# Mutating an antibody Fv against a VapC toxin

The surface covered by this antibody was mostly helical, with glutamates and an arginine lying among hydrophobic side chains, and short loops at its edges. It belonged to a type II toxin-antitoxin system VapC family toxin from Thermoprotei, possibly represented here by a single domain.

Target sequence: MRRSSRMKVFVDANLLIYLNVPMPEEQARLVESFWGDLLREYDLFTNLLVLEEVVYVSRRKYGVQREETLEFIDRAILPHVELLPMGAELYPLFKL

Starting heavy and light variable domains: VH: EVQLVESGGGLVQPGGSLRLSCAASGFTISRKVMSWVRQAPGKGLEWVSLIILGVLTTYADSVKGRFIISRDNSKNTLYLQMNSLRAEDTAVYYCAREGYELPFYVWGQGTTVTVSS VL: DIQLTQSPSFLSASVGDRVTITCRASQGISNYLAWYQQKPGKAPKLLIYGVSSLQSGVPSRFSGSGSGTEFKLTISSLQPEDFATYYCQQRSKTNVTTFGQGTRLEIK

Modelled complex:
Amino acid sequence: MRRSSRMKVFVDANLLIYLNVPMPEEQARLVESFWGDLLREYDLFTNLLVLEEVVYVSRRKYGVQREETLEFIDRAILPHVELLPMGAELYPLFKL
Amino acid sequence: EVQLVESGGGLVQPGGSLRLSCAASGFTISRKVMSWVRQAPGKGLEWVSLIILGVLTTYADSVKGRFIISRDNSKNTLYLQMNSLRAEDTAVYYCAREGYELPFYVWGQGTTVTVSS
Amino acid sequence: DIQLTQSPSFLSASVGDRVTITCRASQGISNYLAWYQQKPGKAPKLLIYGVSSLQSGVPSRFSGSGSGTEFKLTISSLQPEDFATYYCQQRSKTNVTTFGQGTRLEIK
């Protein structure tokens, strides 16, 4: 990239949970379409705290087991979303 | 218990189209990693395409722009729409499922596509 | 693009033999390497995943090893039902999958 005009967006747990868990077909289609729009328009990133929340909430509220959520993260999320390290040097990015 | 059954193969002329189906039973295909893998007569295995979500699909270079993977969650069925078919697309087509840290551990029996004049 | 090259392409062996099939990657790969067995007219069957993990129901005479760019499938004592074609397989972090061209193992 010489100069990127694409905005950067931090993906929080709620969207990822809704992609990961069973939902009524109409709602699932809308969430997936919104995800597709984000992938086209933005550079996406997240962190391990968000992913931990996705695993926890998917199991506790929706009954999706840890291994199924880890497969979803590995195959559907991490190929398209940058995983930020949890260092102090990243704190300025959280302010954006 | 867990089964994948392909159908829709047949004889088709070059330039034609064909849609393959893969009916799943014993599990729900929604949000699972599903693939098509093919094998030309006397040749090795070739991965064709993968779907995870409706918008998350990946294709081998040899089929990009001609093949479309999709699924219908209400019918628990995976599809492969094959367009602009060529002789080199002649193969047995398998559908297959991956699991967590398990590659293709469930396979269908395959359906045969023959592209010939 | 990662290419997998198997050697040998063809192997003739006797029941009771120890056989080894090698899979070489064009660049270093992670632990996403698997081995499959395929008999004529049948779908492939997963034998080994994660380089060395034995799939459920697969006999302990099968084993996998390797790292980096070179991986091996070993059958410690060949049985009549082991005559088949064997494939290695890797998956990239971007969900692109490649297979080796296969190794046909026949009875001598």

Every structure and binding outcome described here was computed, and none was measured. Numbering runs sequentially along each chain, without a standard antibody scheme. Residues marked heavy or light, and all mutations, belong to the antibody; other residues belong to the target.

At the start, CDR-H1 lay by Asn20 and Glu68, CDR-H2 spanned from Glu32 to His80, CDR-H3 faced the helix bearing Glu71 and Arg75, and CDR-L3 also met Arg75. Each variant was built on, and compared with, the best design so far.

## Heavy L50F + heavy E98L + light K93R

Heavy Glu98 formed a salt bridge with Arg75, which heavy Leu50 only grazed, while light Lys93 brushed Pro79. When these mutations were modeled, the complex was greatly destabilized. No reliable binding arrangement emerged. Leucine cannot pair with arginine's charge, which suggested one cause, though the other mutations may have contributed.

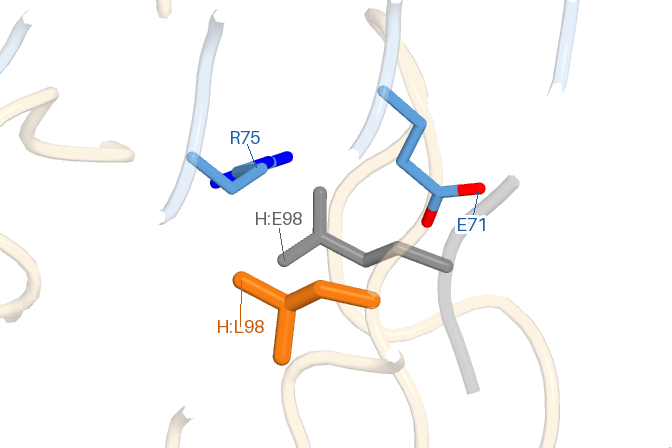
Heavy E98L near Glu71 and Arg75, with the old side chain gray, the new one orange and target residues blue. Here and below, any dashes link polar atoms that lie close in one sampled model; some don't hold up in repeat predictions, and the text doesn't count them.

## Heavy I52P + light R91V

Heavy Ile52 rested against Arg75 and Ala76. Light Arg91 also lay against Arg75, despite their like charges. Given these mutations, the variant was expected to fall short of the starting design in binding. Its placement was uncertain, leaving no contacts to interpret. Removing a repulsion might seem helpful, but both replacements may have sacrificed packing around Arg75.

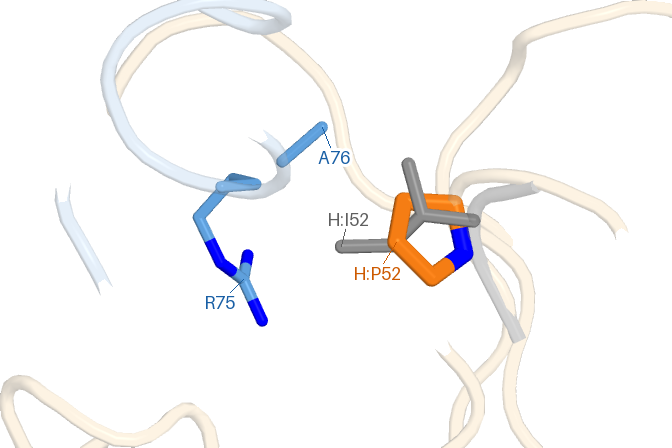
Heavy I52P with Arg75 and Ala76.

## Heavy T58Y

Heavy Thr58, in CDR-H2, had no lasting contact with the target. T58Y was a predicted gain for binding and was carried forward. The tyrosine lay against His80 and hydrogen-bonded to it. As the only mutation, it earned the credit, probably because its long, hydroxyl-tipped ring spanned a gap that threonine could not.

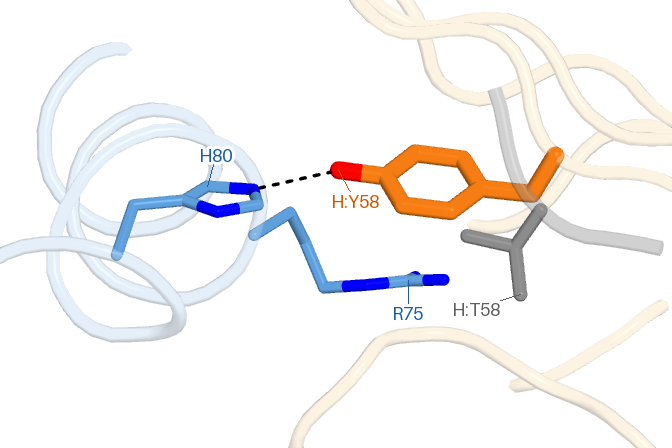
Heavy T58Y with Arg75 and His80.

## Heavy E98F + heavy Y100F

Heavy Glu98 paired with Arg75, and heavy Tyr100 lay along Glu67, Leu70 and Glu71. When both were modeled as phenylalanine, the complex was strongly destabilized. Heavy Phe98 still touched Arg75, while heavy Phe100 kept Leu70 and Glu71 but lost Glu67. Nonpolar contact was apparently a poor substitute for the salt bridge.

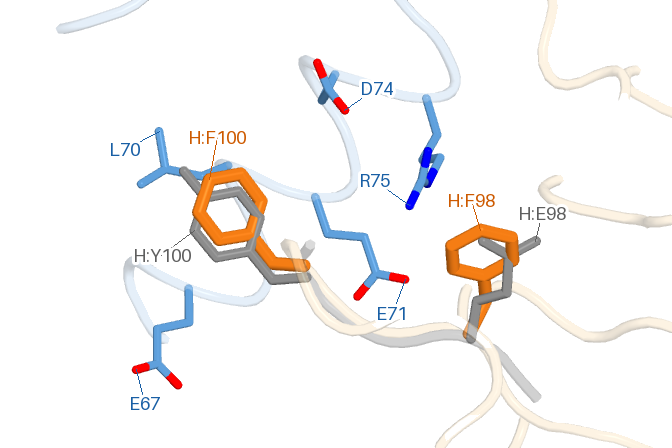
Heavy Y100F + E98F with Glu67, Leu70, Glu71, Asp74 and Arg75.

## Heavy I52L + heavy G54F + heavy Y58N

Heavy Ile52 touched Arg75 and Ala76, the heavy Gly54 backbone hydrogen-bonded to Glu32, and heavy Tyr58 held His80. This variant was expected to bind less well than the best design so far. Heavy Leu52 preserved its contacts, and heavy Phe54 kept the backbone bond while leaning on Arg29 and Glu32. Heavy Asn58 no longer reached His80, the likeliest cost.

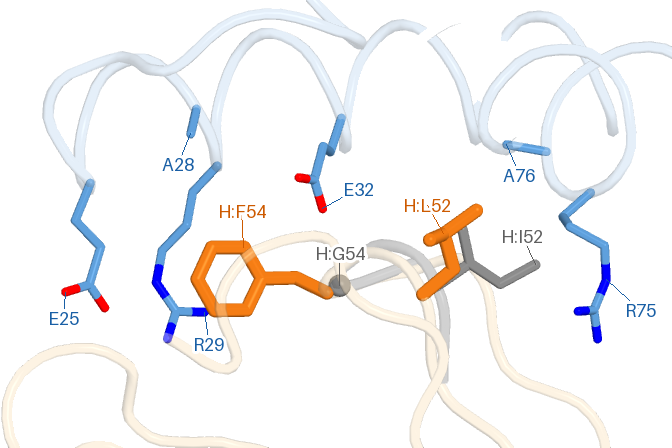
Heavy G54F + I52L with Arg29, Glu32, Arg75 and Ala76.

## Heavy V55P + light T97Y

Heavy Val55 sat against Glu32 and Gly36, while light Thr97 had no consistent partner. The pair was a computed gain for binding, and both were kept. Heavy Pro55 retained valine's contacts and light Tyr97 hydrogen-bonded to Arg75, although heavy Arg31 and heavy Val33 lost some packing. Proline may have stiffened CDR-H2, or the new bond may have helped; their shares could not be separated.

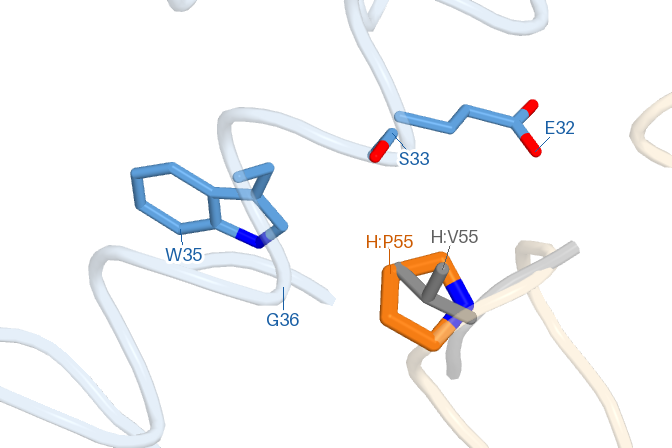
Heavy V55P with Glu32, Ser33, Trp35 and Gly36.

## Heavy S30P + heavy Y100L

Heavy Ser30 made no regular contact, and heavy Tyr100 now touched Glu67 and Glu71. When these mutations were modeled, the complex was essentially unaffected, and neither was kept. Heavy Leu100 added Glu68, heavy Arg31 shifted its backbone partner from Leu19 to Asn20, and light Tyr97 lost its Arg75 bond. An aromatic ring seemed dispensable at heavy 100, since leucine could also cover the glutamates' hydrocarbon stems.

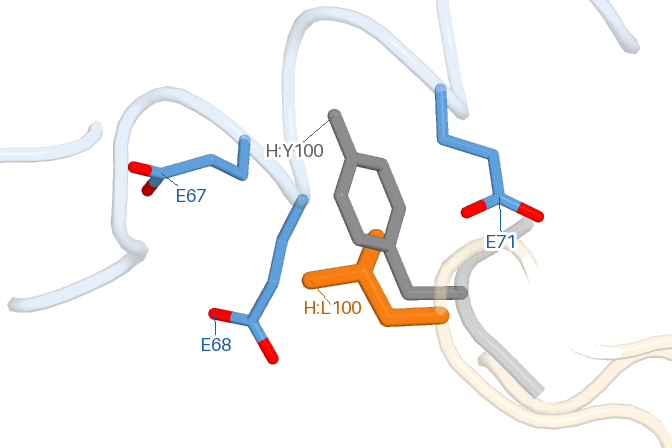
Heavy Y100L with Glu67, Glu68 and Glu71.

## Heavy S30P + heavy E98D

Heavy Ser30 stood clear of the target, while heavy Glu98 bridged to Arg75. Given these mutations, the variant was expected to fall far short of the best design so far. Heavy Asp98 kept the bridge, heavy Pro30 skimmed Glu68, and heavy Leu53 left Glu32. Because S30P had just been tolerated, suspicion fell on aspartate, whose shorter reach may have forced a poorer fit.

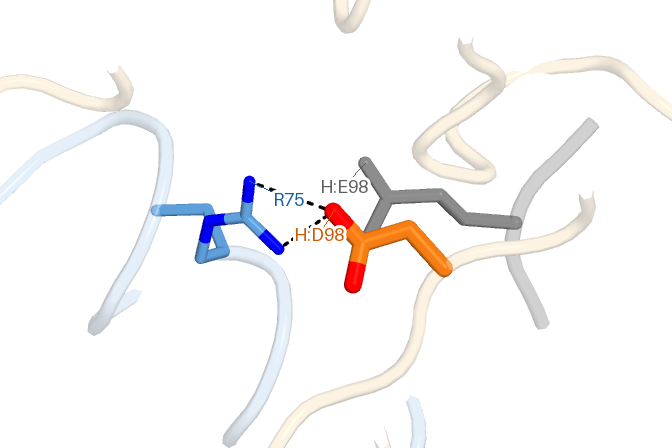
Heavy E98D with Arg75.

## Heavy R31V + heavy Y100H

Heavy Arg31 hydrogen-bonded to the Leu19 backbone, and heavy Tyr100 covered Glu67 and Glu71. The combination was a predicted loss for binding. Heavy His100 still met Glu67 and hydrogen-bonded to Glu71, but heavy Val31 lost touch with the target. A short, nonpolar side chain probably could not replace arginine as a long hydrogen-bond donor.

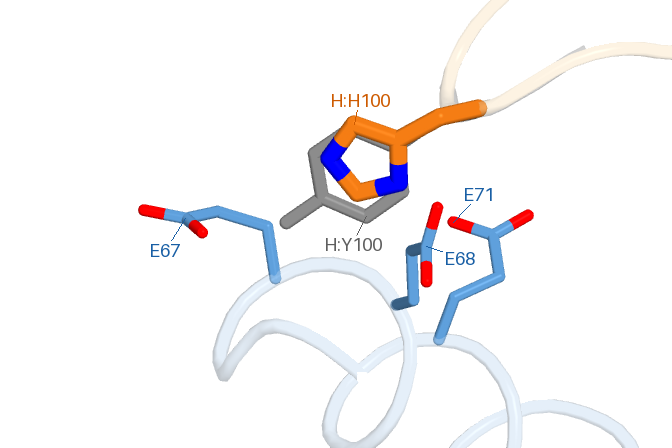
Heavy Y100H with Glu67, Glu68 and Glu71.

## Heavy L53I + heavy L56I

Heavy Leu53 rested on Glu32, and heavy Leu56 on Ala76 and His80. When both were modeled as isoleucine, the complex was destabilized. Heavy Ile53 moved to Phe72, heavy Ile56 lost His80, and the heavy Gly54 bond to Glu32 disappeared. Branching nearer the backbone may have unseated CDR-H2, outweighing a new salt bridge from heavy Arg31 to Glu68.

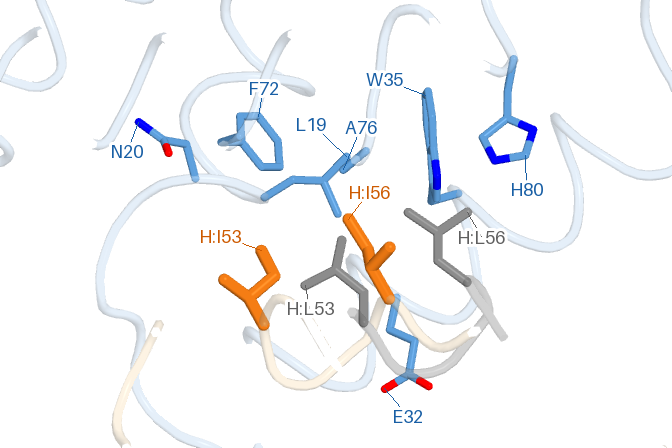
Heavy L56I + L53I with Glu32, Phe72, Ala76 and His80.

## Heavy E98D + heavy Y100L + light L33F

Heavy Glu98 engaged Arg75, heavy Tyr100 met Glu67 and Glu71, and light Leu33 had no target partner. This variant was expected to trail the best design so far in binding. Heavy Asp98 retained the bridge, heavy Leu100 lay against Glu71 and Asp74, and light Phe33 stayed out of contact. Light Tyr32 and light Arg91 gained polar links to Asp74, perhaps partly offsetting the shorter acid.

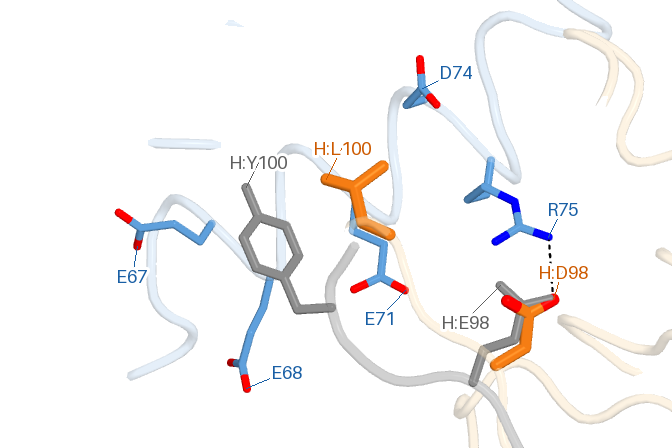
Heavy Y100L + E98D with Glu67, Glu68, Glu71, Asp74 and Arg75.

## Heavy R31K + light Y97P

Heavy Arg31 bonded to the Leu19 backbone, and light Tyr97 to Arg75. These mutations were a computed loss for binding. Heavy Lys31 kept its bond and added a salt bridge with Glu32, but light Pro97 made no contact. Heavy Leu53 and heavy Tyr58 also lost packing, so the cost may have been spread across the interface.

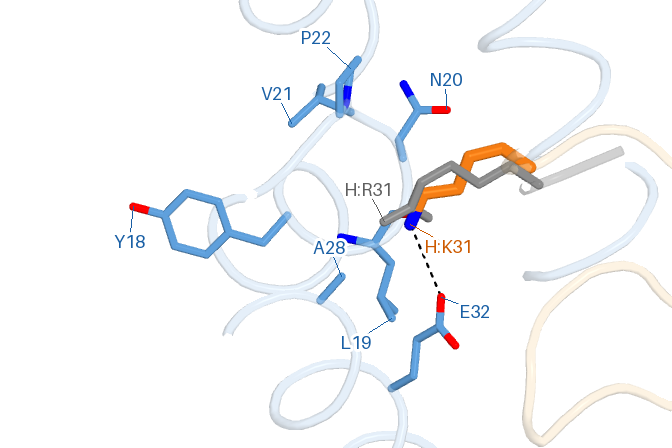
Heavy R31K with Leu19, Asn20 and Glu32.

## Heavy L50H + heavy G99Y

Heavy Leu50 and heavy Gly99 only brushed Arg75 and Glu71, respectively. When the replacements were modeled, the complex was severely destabilized. Heavy His50 remained marginal to Arg75, and heavy Tyr99 gained a hydrogen bond to Glu67. These contacts did not explain the result; disturbed packing or loop shape within the antibody was possible.

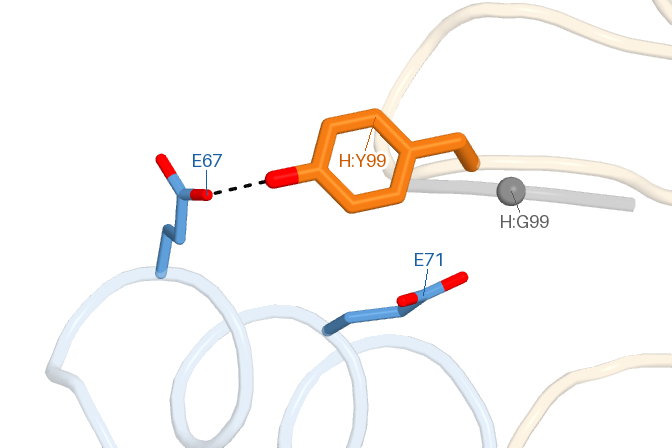
Heavy G99Y with Glu67 and Glu71.

## Heavy G54R + heavy P55R + heavy G99A

Heavy Gly54 bonded to Glu32, heavy Pro55 nestled against Glu32 and Gly36, and heavy Gly99 skimmed Glu71. Given these mutations, binding was expected to be weaker than for the best design so far. Heavy Arg54 kept the backbone bond and bridged to Glu25, while heavy Ala99 changed little. However, heavy Arg55 made only glancing contacts and heavy Leu53 left Glu32, suggesting that snug packing mattered more than added charge.

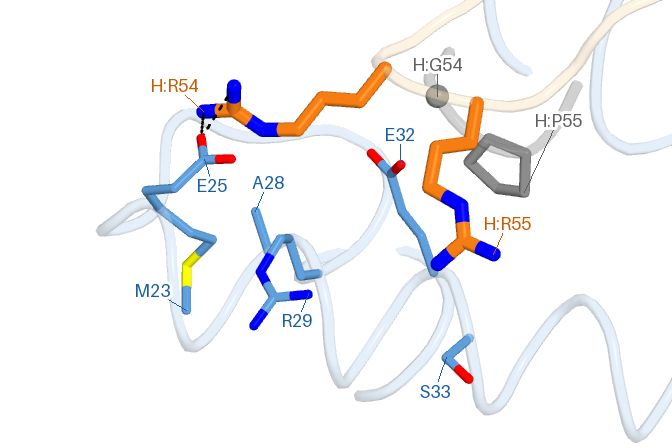
Heavy G54R + P55R with Glu25, Ala28, Arg29, Glu32 and Ser33, the old binder laid onto the new pose.

## Heavy L53R + heavy E98Y

Heavy Leu53 lay against Glu32, and heavy Glu98 paired with Arg75. The combination was a large predicted loss for binding. Heavy Arg53 reached Phe72 and the Leu19 and Asn20 backbones, while heavy Tyr98 hydrogen-bonded to Arg75. These contacts apparently could not repay the lost charge pair, or the links lost from heavy Gly54 to Glu32 and from heavy Leu56 to His80.

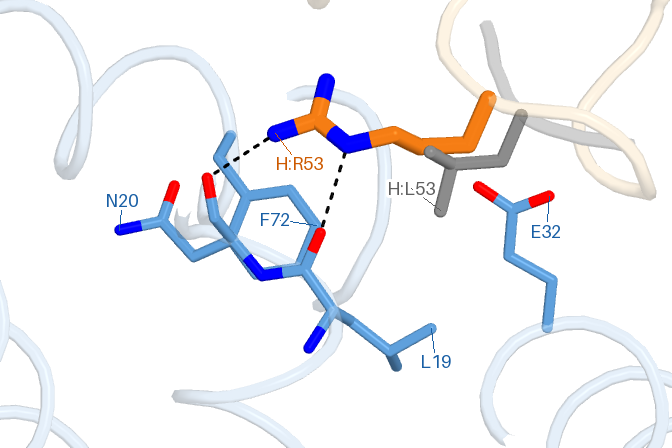
Heavy L53R with Leu19, Asn20, Glu32 and Phe72.

## Heavy L50H + heavy L56V + light R91I

Heavy Leu50 grazed Arg75, heavy Leu56 touched Ala76 and His80, and light Arg91 flanked Arg75. When these mutations were modeled, the complex was greatly destabilized. No dependable structure was obtained. All three positions had been changed in earlier weaker variants, so none could be singled out.

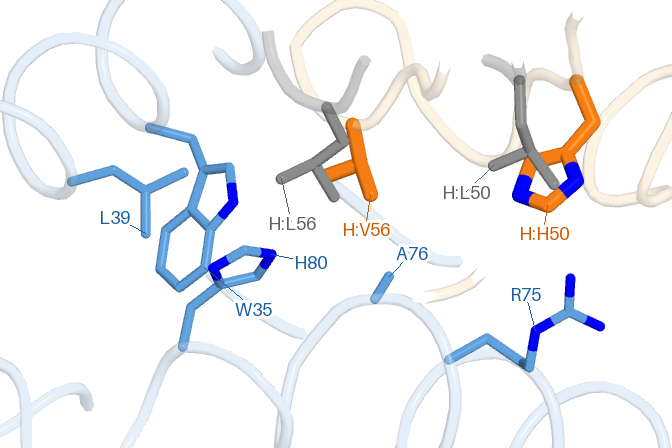
Heavy L56V + L50H with Trp35, Leu39, Arg75, Ala76 and His80.

## Heavy Y100L + heavy E101G + heavy F104M

Heavy Tyr100 covered Glu67 and Glu71, heavy Glu101 lay just within reach of Glu71, and heavy Phe104 made no sustained contact. This variant was expected to surpass the best design so far in binding, and all three mutations were kept.

Heavy Leu100 added Glu68, the heavy Gly101 backbone hydrogen-bonded to Glu71, and heavy Met104 stayed off the target. The heavy Arg31 bond to Leu19 and the light Tyr97 bond to Arg75 lapsed. Removing an acid beside Glu71 plausibly eased repulsion and let the backbone approach, though no variant isolated E101G.

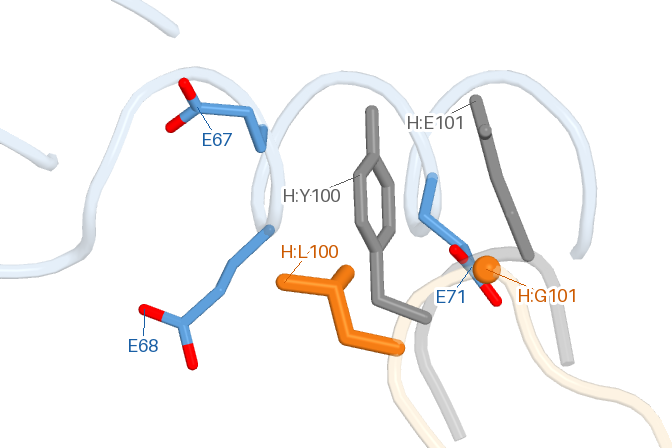
Heavy Y100L + E101G with Glu67, Glu68 and Glu71.

## Heavy T57I + heavy E98D + light T94N

Heavy Thr57 had no stable partner, heavy Glu98 bridged to Arg75 while near the like-charged Glu71, and light Thr94 brushed Pro79. The combination was a large computed loss for binding. Heavy Ile57 and light Asn94 added no contacts. Heavy Asp98 kept the bridge and light Tyr97 regained Arg75, but heavy Leu100 lost Glu71, again suggesting that the shorter acid compromised the fit.

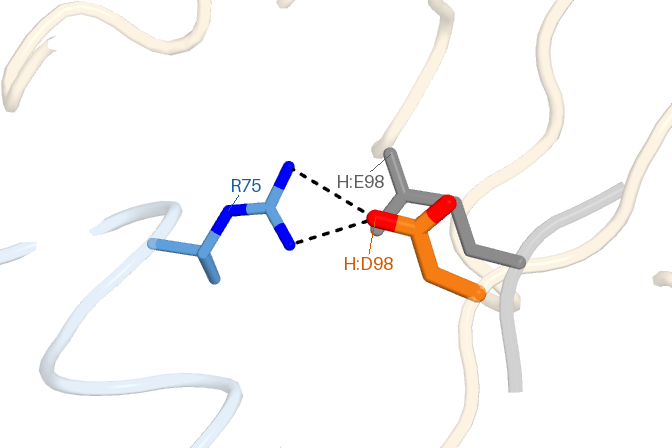
Heavy E98D with Arg75.

## The best design

The best design carried heavy V55P + T58Y + Y100L + E101G + F104M and light T97Y. It was predicted to bind far better than the start, with a confidently modeled interface.

Final sequences: VH: EVQLVESGGGLVQPGGSLRLSCAASGFTISRKVMSWVRQAPGKGLEWVSLIILGPLTYYADSVKGRFIISRDNSKNTLYLQMNSLRAEDTAVYYCAREGLGLPMYVWGQGTTVTVSS VL: DIQLTQSPSFLSASVGDRVTITCRASQGISNYLAWYQQKPGKAPKLLIYGVSSLQSGVPSRFSGSGSGTEFKLTISSLQPEDFATYYCQQRSKTNVYTFGQGTRLEIK

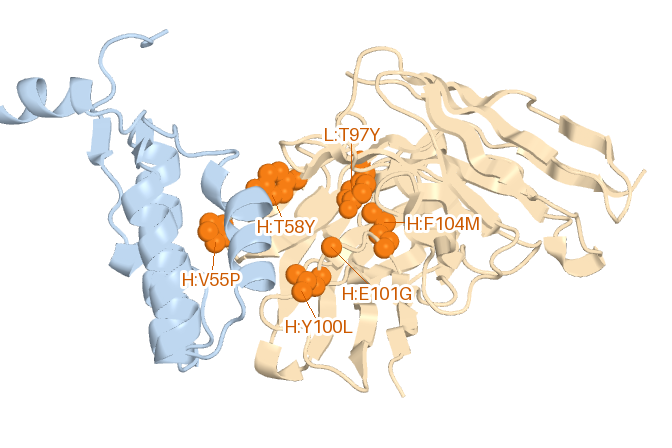
The whole final complex, target pale blue and antibody pale orange, with side chains that differ from the start as orange spheres.

## What this target wants from a binder

The predictions favored an interface centered on Arg75, with glutamate at heavy 98 supplying the countercharge and heavy Ile52, light Arg91 and light Asn95 surrounding it. Every variant replacing heavy Glu98 fared worse, even with aspartate, although each carried other mutations.

Along CDR-H2, they favored leucines at heavy 53 and 56, a backbone bond from heavy Gly54 to Glu32, compact proline at heavy 55, and tyrosine at heavy 58 to reach His80. The acidic stretch from Glu67 to Glu71 suited leucine at heavy 100 with glycine beside it, while the backbone near Asn20 suited a long donor such as heavy Arg31.

The predictions argued against rings at heavy 50, bulk at heavy 54 or 99, beta-branching at heavy 53 or 56, and nonpolar replacements at light 91, all judged in combinations. New salt bridges or hydrogen bonds generally brought no predicted benefit when the existing CDR-H2 packing gave way.